Minibinder design against a Sulfobacillus PRiA4b ORF-3-like protein

The target was a PRiA4b ORF-3-like protein from Sulfobacillus, possibly a single domain of it.

Target sequence: MGLMATRSFLYDIQVTLLDMPWPVWRRLLVPSTITFKKFHEAIQIAMGWQNYHLFEFRYGPIAISIPDEDFLVDEFHFDARWKKLSSLNLSTSDVMSYLYDFGDNWVHLIHVKGIRPLEHRELSVRCTGGEGACPPEDVGGPYGYEQFLQTIYDSEDPEANHLLDWAGGSFDPWAFDRNHVNKEMAQRFKK

The site was a face of beta strands and the loops around it. The starting binder, 65 residues long, met it with its first and third helices.

Starting sequence: MELTIEEEIEIAREAKKEAKKLKDEKELEEFMKKLEEELEKYGNENFEELALHLAYRSYRKAKRR

Computed backbone of the complex, before any changes:
Amino acid sequence: MGLMATRSFLYDIQVTLLDMPWPVWRRLLVPSTITFKKFHEAIQIAMGWQNYHLFEFRYGPIAISIPDEDFLVDEFHFDARWKKLSSLNLSTSDVMSYLYDFGDNWVHLIHVKGIRPLEHRELSVRCTGGEGACPPEDVGGPYGYEQFLQTIYDSEDPEANHLLDWAGGSFDPWAFDRNHVNKEMAQRFKK
Amino acid sequence: MELTIEEEIEIAREAKKEAKKLKDEKELEEFMKKLEEELEKYGNENFEELALHLAYRSYRKAKRR
């Protein structure tokens, strides 16, 4: 191998939310040149959450998050604000986890489905597919979501309208709007 | 043989579910060892480490309630 600059890649990845009663996943094209903080923000957009809570990525023994006074940075813990996806040298057999909201415990698996060289000026994350609505922010994790769903589908339950109003008036557990996601992506990742 | 992505998702889901049911640290230790031995066959060390971590975290979270 002659001396080569570190190559940049475009990752074709799937983010799958675990512990859901129906499939909830997103397919993303992600430049290897972004930080894990920006990757977290892209997942928030793709899922439809408001980024109100802490997060953590794990890859083997490595943890990546935003440090605070209870967080010790060492050889296995990295700051998401500086750590780029390229630093992990991912391959198509790789998997990592993404935890959003340590209280509600939204655990995702992230699978690398494909890799190609990054083309000129590919700077944005793009969503190429998905299924299922993300649970409402602060609904109480997978257990709380289960209770939420049971309540809103019981036409006899007096709390149904209250919960629907809390969730924004209506909730469709199958809803996914790729075009809306990509409009938000384009705004967040402007040149 | 290698696990498919769908198999990895299902294994992670089951490991979390089963870990929540464990009664104490002894059961956890036995479960973790068994899970590690089962996953070792597939040669994906990153997934193995991840599945073990998810199971452990699930157990710990269940004990905090």
């Amino acid at each position: 191998m002659g001396l080569m600059a570190t190559r940049s890649f475009l990752y074709d990845i799937q983010v799958t939310l675990l512990d859901m009663p129906w499939p909830v996943w997103r397919r993303l094209l992600v430049p290897s040149t972004i930080t894990f903080k920006k990757f977290h923000e892209a997942i928030q957009i793709a899922m439809g959450w408001q980024n109100y809570h802490l997060f953590e990525f794990r890859y083997g023994p490595i943890a990546i998050s935003i440090p605070d006074e209870d967080f010790l940075v060492d050889e296995f813990h990295f700051d998401a604000r500086w750590k780029k996806l390229s630093s992990l040298n991912l391959s198509t057999s790789d998997v990592m986890s993404y935890l959003y909201d340590f209280g509600d415990n939204w655990v995702h698996l992230i699978h690398v489905k494909g890799i190609r060289p990054l083309e000129h000026r590919e700077l944005s994350v793009r969503c190429t597919g998905g299924e299922g609505a993300c649970p409402p922010e602060d609904v109480g994790g997978p257990y709380g979501y289960e209770q939420f769903l049971q309540t809103i589908y019981d036409s006899e339950d007096p709390e149904a309208n209250h919960l629907l109003d809390w969730a924004g008036g209506s909730f469709d557990p199958w809803a996914f709007d790729r075009n809306h996601v990509n409009k938000e992506m384009a705004q967040r990742f402007k040149k | 043989m290698e696990l498919t992505i769908e198999e990895e998702i299902e294994i992670a889901r089951e490991a979390k579910k089963e870990a929540k049911k464990l009664k104490d640290e002894k059961e956890l230790e036995e479960f973790m060892k068994k899970l590690e031995e089962e996953l070792e066959k597939y040669g994906n060390e990153n997934f193995e480490e991840l599945a073990l971590h998810l199971a452990y975290r699930s157990y710990r979270k269940a004990k905090r309630r």

Helix 1 lay against target T16, L18, D19, H111 and K113. Helix 3 ran from target R58, Y59 and G60 across the strand residues V95, M96, S97, L99, V107 and L109 to the loop holding N105. All structures and binding effects described here were predicted by computer, and none was measured in a laboratory. Each variant was made from the running best and compared with it, and every change refers to the binder.

N46S/H53Y sharply decreased predicted affinity. In helix 3, N46 had hydrogen-bonded to target Y59, and H53 to target R58. Serine has less reach than asparagine and tyrosine is bulkier than histidine, so either might have broken its bond, but the variant could not be placed reliably enough to tell.

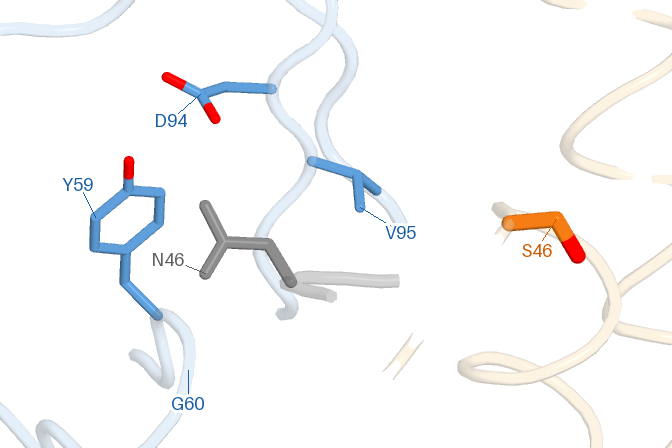
N46S near target Y59, G60, D94 and V95, laid onto the earlier pose, with the old side chain gray, the new one orange and target residues blue. Throughout, dashed lines are the polar contacts of just the one model drawn; the text follows the consensus of the predictions, so the two can differ.

R13Q/K16R/F47A/K61L was expected to hurt badly. R13 had only grazed target D19, while K16 had formed a salt bridge with it and rested on target L18. F47 had covered target V95, and K61 had hydrogen-bonded to the backbone of target F102 and G103. Alanine removes the aromatic ring and leucine cannot donate those bonds, but no dependable complex emerged to single out a cause.

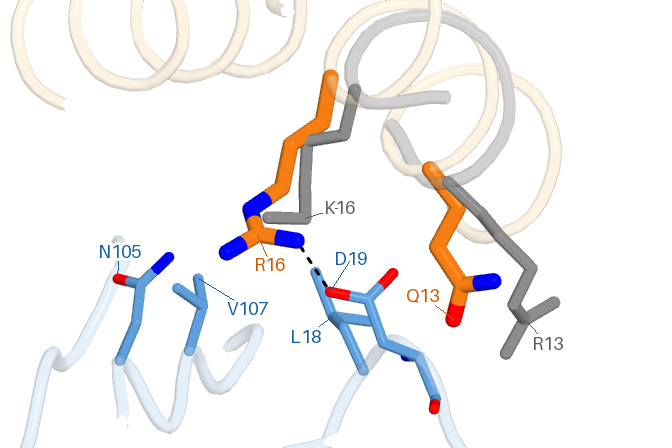
K16R and R13Q with target L18, D19, N105 and V107.

With E8P/A12L/F47R/L50S, predicted affinity fell steeply. E8 had hydrogen-bonded to target H111, A12 had sat just at target L18 and L109, and F47 and L50 had shared target V95, with L50 also reaching M96, S97 and L109. The binding mode became uncertain. Proline may have disrupted helix 1, leucine may have crowded position 12, and two polar replacements probably suited the hydrophobic patch poorly.

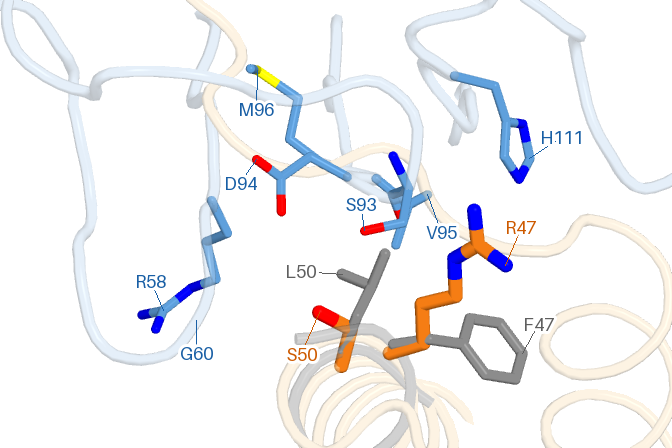
L50S and F47R laid onto the earlier pose near target V95, M96 and H111.

E8D/F47V also brought a large decrease in predicted affinity. Both changes shortened side chains, one facing target H111 and the other target V95, and again no trustworthy pose resulted. Every replacement of F47 had now accompanied such a loss, which suggested a need for its ring, although it was never changed alone.

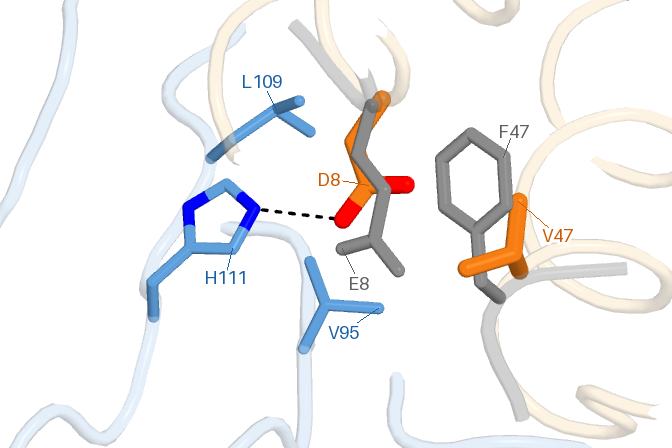
E8D and F47V with target V95, L109 and H111.

I5T/K20R was expected to help, and became the running best. I5 had lain against target H111 and K113. Threonine kept the first contact and hydrogen-bonded to the lysine, so a hydroxyl seemed suited to this polar edge. R20 brushed target D19, where K20 had had no lasting contact, and may have contributed too.

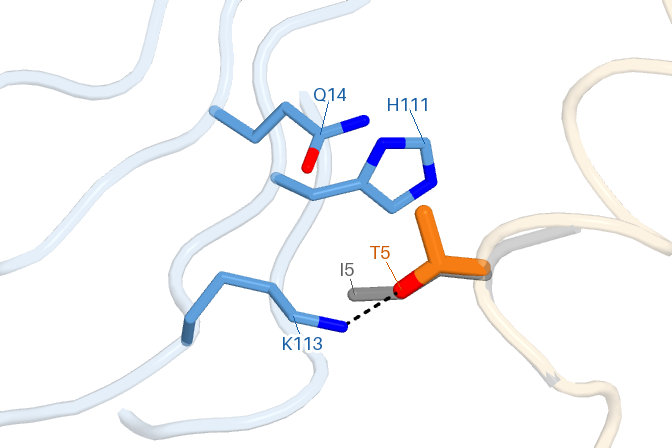
I5T with target Q14, H111 and K113.

Predicted affinity decreased with L50A/K61E. Alanine kept only faint contact with target V95 and L109 in place of leucine's broad coverage, though binder L54 settled onto L109. E61 exchanged a hydrogen bond to the backbone of target F102 for one to target N105. The lost hydrophobic packing at position 50 seemed the likelier cost.

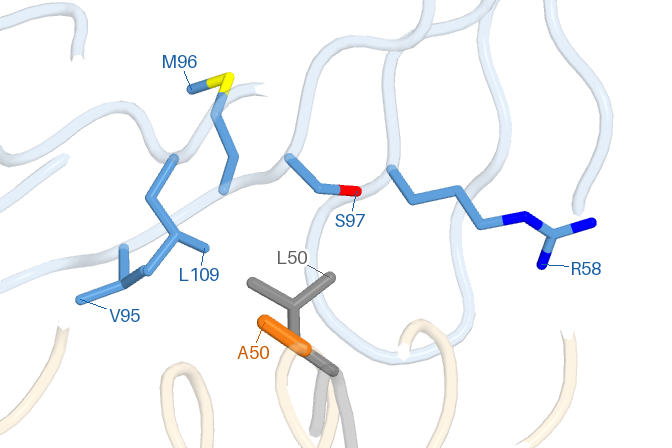
L50A with target R58, V95, M96, S97 and L109.

E8L/R57K was expected to hurt. Leucine still leaned on target H111 but could not hydrogen-bond to it. R57 had rested on target L99 and bonded to target N105, whereas lysine held neither, perhaps for lack of the broad guanidinium group. Binder K61 also lost its contacts, and new bonds from binder E2 and T5 apparently did not compensate.

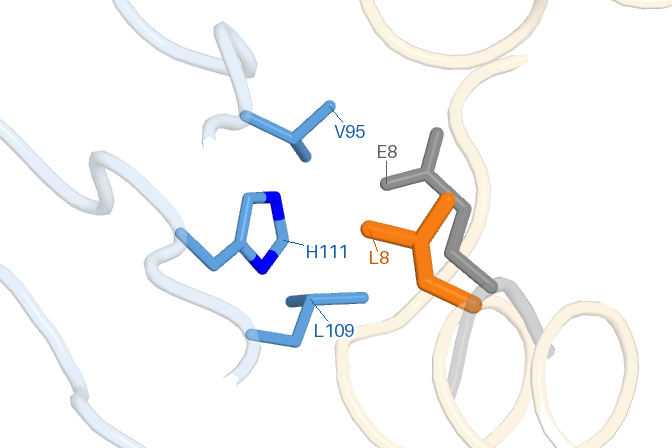
E8L with target V95, L109 and H111.

R13Q/S58A increased predicted affinity and was carried forward. Where R13 had merely skimmed target D19, glutamine lay against target L18 and hydrogen-bonded to the D19 backbone. Its shorter, neutral side chain plausibly fitted this loop better, even though binder N46 lost a bond to target D94. Binder position 58 made no stable contact before or after, but alanine may have steadied helix 3.

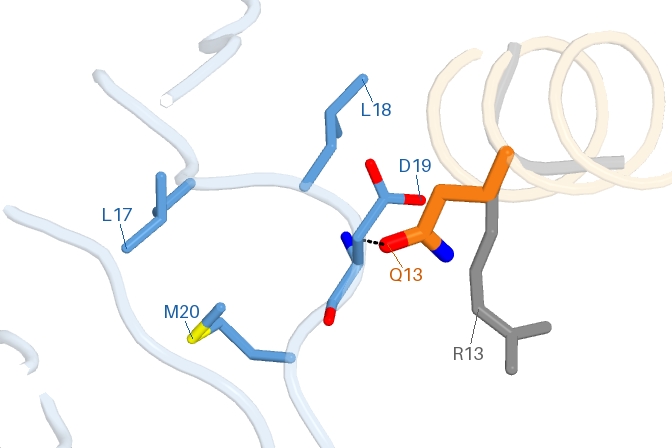
R13Q with target L17, L18, D19 and M20.

For Q13W/L50I, predicted affinity went down. Tryptophan touched and hydrogen-bonded to target D19 but gave up glutamine's backbone bond and its contact with target L18. Isoleucine, branched closer to the backbone than leucine, kept target V95 and M96 but no longer reached S97 or L109. Either loss could have mattered.

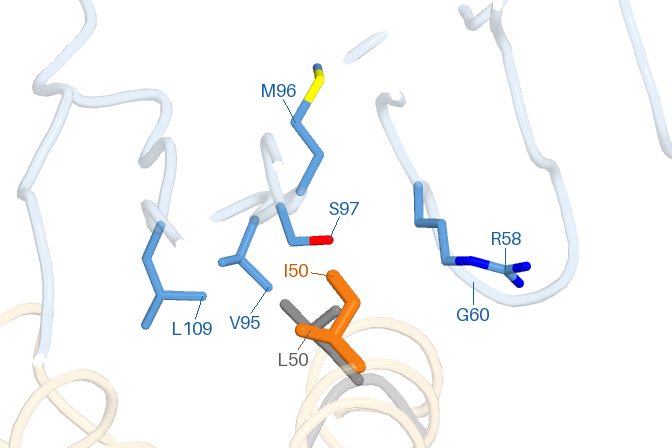
L50I with target V95, M96, S97 and L109.

E8S/E49V/L54I/R57D left predicted affinity about the same, and was not kept. Serine preserved the hydrogen bond to target H111, valine stayed on target G60, and position 54 remained in light contact. Aspartate lost arginine's hold on target L99 and N105, but binder K61 gained a bond to N105, possibly offsetting this. R57 was therefore replaceable in at least one setting.

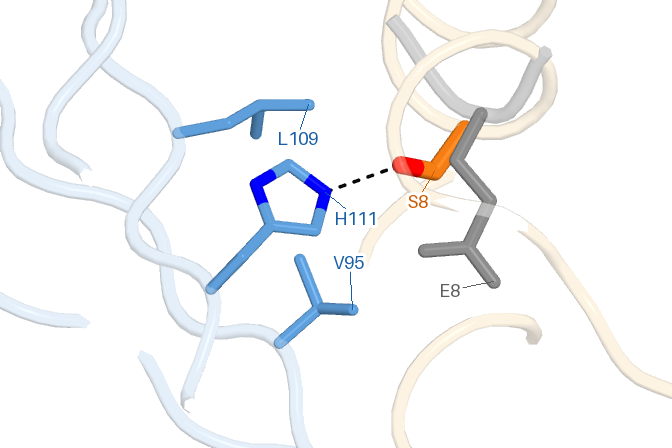
E8S with target V95, L109 and H111.

A large drop in predicted affinity followed K16R/N46S/E49A/H53Y. S46 lost asparagine's contact with target Y59 and its bond to the V95 backbone, A49 left target G60, and Y53 left target R58. The binder shifted, with R16 forming salt bridges to target D19 and E146 while binder T5 and I9 lost earlier contacts. N46S and H53Y had now appeared together in two heavy losses, suggesting that at least one of the original residues anchored helix 3.

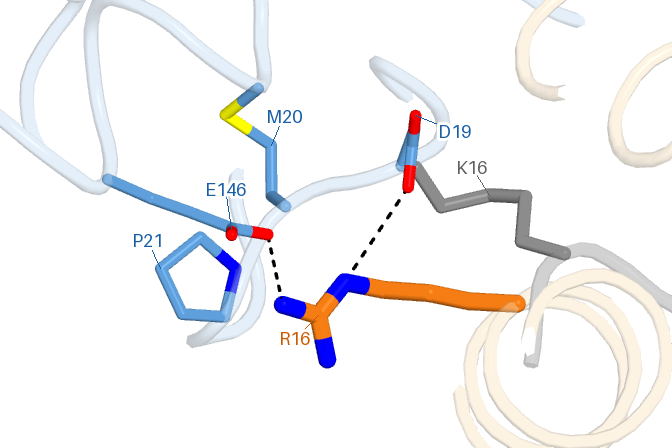
K16R with target D19, M20, P21 and E146, the old binder laid onto the new pose.

N46T/L50M was expected to hurt considerably. Threonine retained target Y59 and the V95 backbone bond, and added target D94. Methionine kept target M96 and S97 but traded V95 and L109 for R58, and binder K16 came off target L18. Poorer hydrophobic coverage may have contributed, but the contacts did not explain so large a loss.

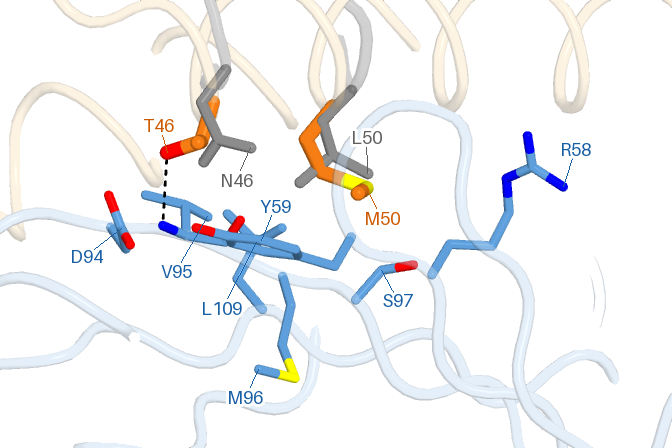
L50M and N46T with target R58, Y59, V95 and L109.

Predicted affinity was essentially unchanged by K16L/L50I, so the running best stood. L16 stayed on target L18 without lysine's salt bridge to D19. I50 again missed target S97 and L109, while binder L54 gained target V107 and binder R57 bonded to the target F102 backbone. Isoleucine could thus be tolerated, hinting that Q13W had been the costlier change in the earlier pair.

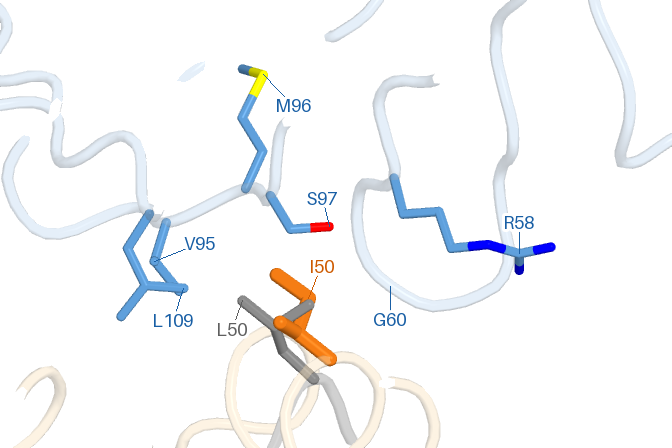
L50I with target R58, V95, M96 and L109.

L54V/R57Q decreased predicted affinity. L54 had lightly touched target S97, V107 and L109, and the smaller valine grazed only V107. Glutamine lost arginine's contacts with target L99 and N105. Unlike in the variant containing R57D, no new contacts appeared elsewhere, which may explain the difference.

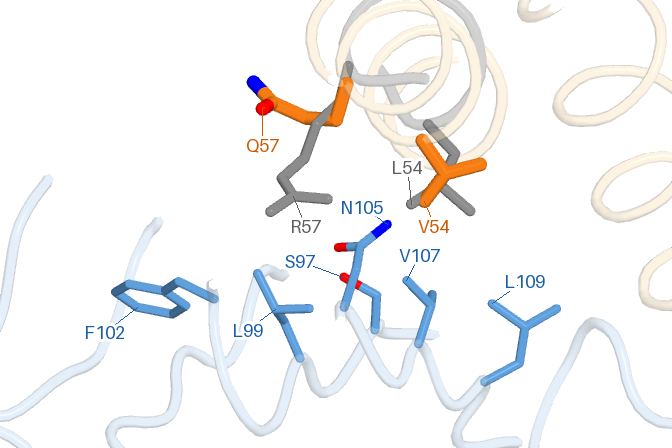
R57Q and L54V with target S97, L99, N105 and V107.

E14K/K16R/R60Y/K61E was expected to help, and became the running best. R16 kept the salt bridge to target D19 and rested on target V107 instead of L18. E61 stayed against target N105 but lost the bond to the F102 backbone. Binder positions 14 and 60 had no persistent contact either way. Binder L54 closed onto target S97 and V107 and binder R65 reached target Y143, although R57 left target L99. Better packing may have driven the gain, but K16R and K61E had both appeared in losing variants, and no single change could be credited.

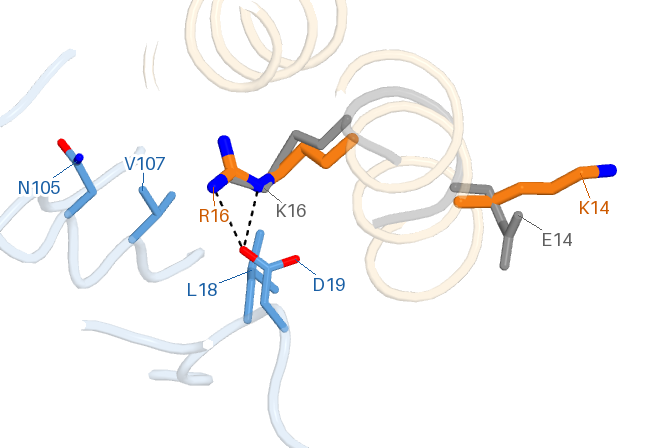
K16R and E14K with target L18, D19, N105 and V107.

That variant was the best overall, combining I5T/R13Q/E14K/K16R/K20R/S58A/R60Y/K61E. Its interface was modelled with confidence, and its predicted affinity was far higher than that of the starting design.

Final sequence: MELTTEEEIEIAQKARKEARKLKDEKELEEFMKKLEEELEKYGNENFEELALHLAYRAYYEAKRR

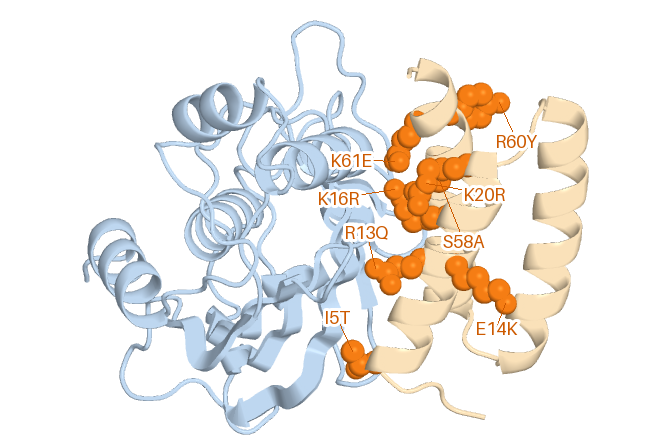
The final complex, with the target pale blue, the binder pale orange and side chains that differ from the start as orange spheres.

The predictions favored a hydrophobic center on helix 3, with F47 on target V95, L50 spanning target V95, M96, S97 and L109, and L54 on target S97 and V107. Around it they favored N46 bonding to the target V95 backbone, H53 to target R58 and, less strictly, R57 to target N105. On helix 1 they favored T5 at target K113, a hydrogen-bonding glutamate or serine at position 8 for target H111, and Q13 at the target L18 and D19 loop. I9, never varied, covered target T16 and H111. R16 and R20 paired with target D19, although leucine was tolerated at 16.

The predictions argued against replacing F47, N46 or H53, against small, polar or methionine side chains at 50, and against proline at 8 or tryptophan at 13. Because every variant combined changes, these preferences remained inferences about individual positions.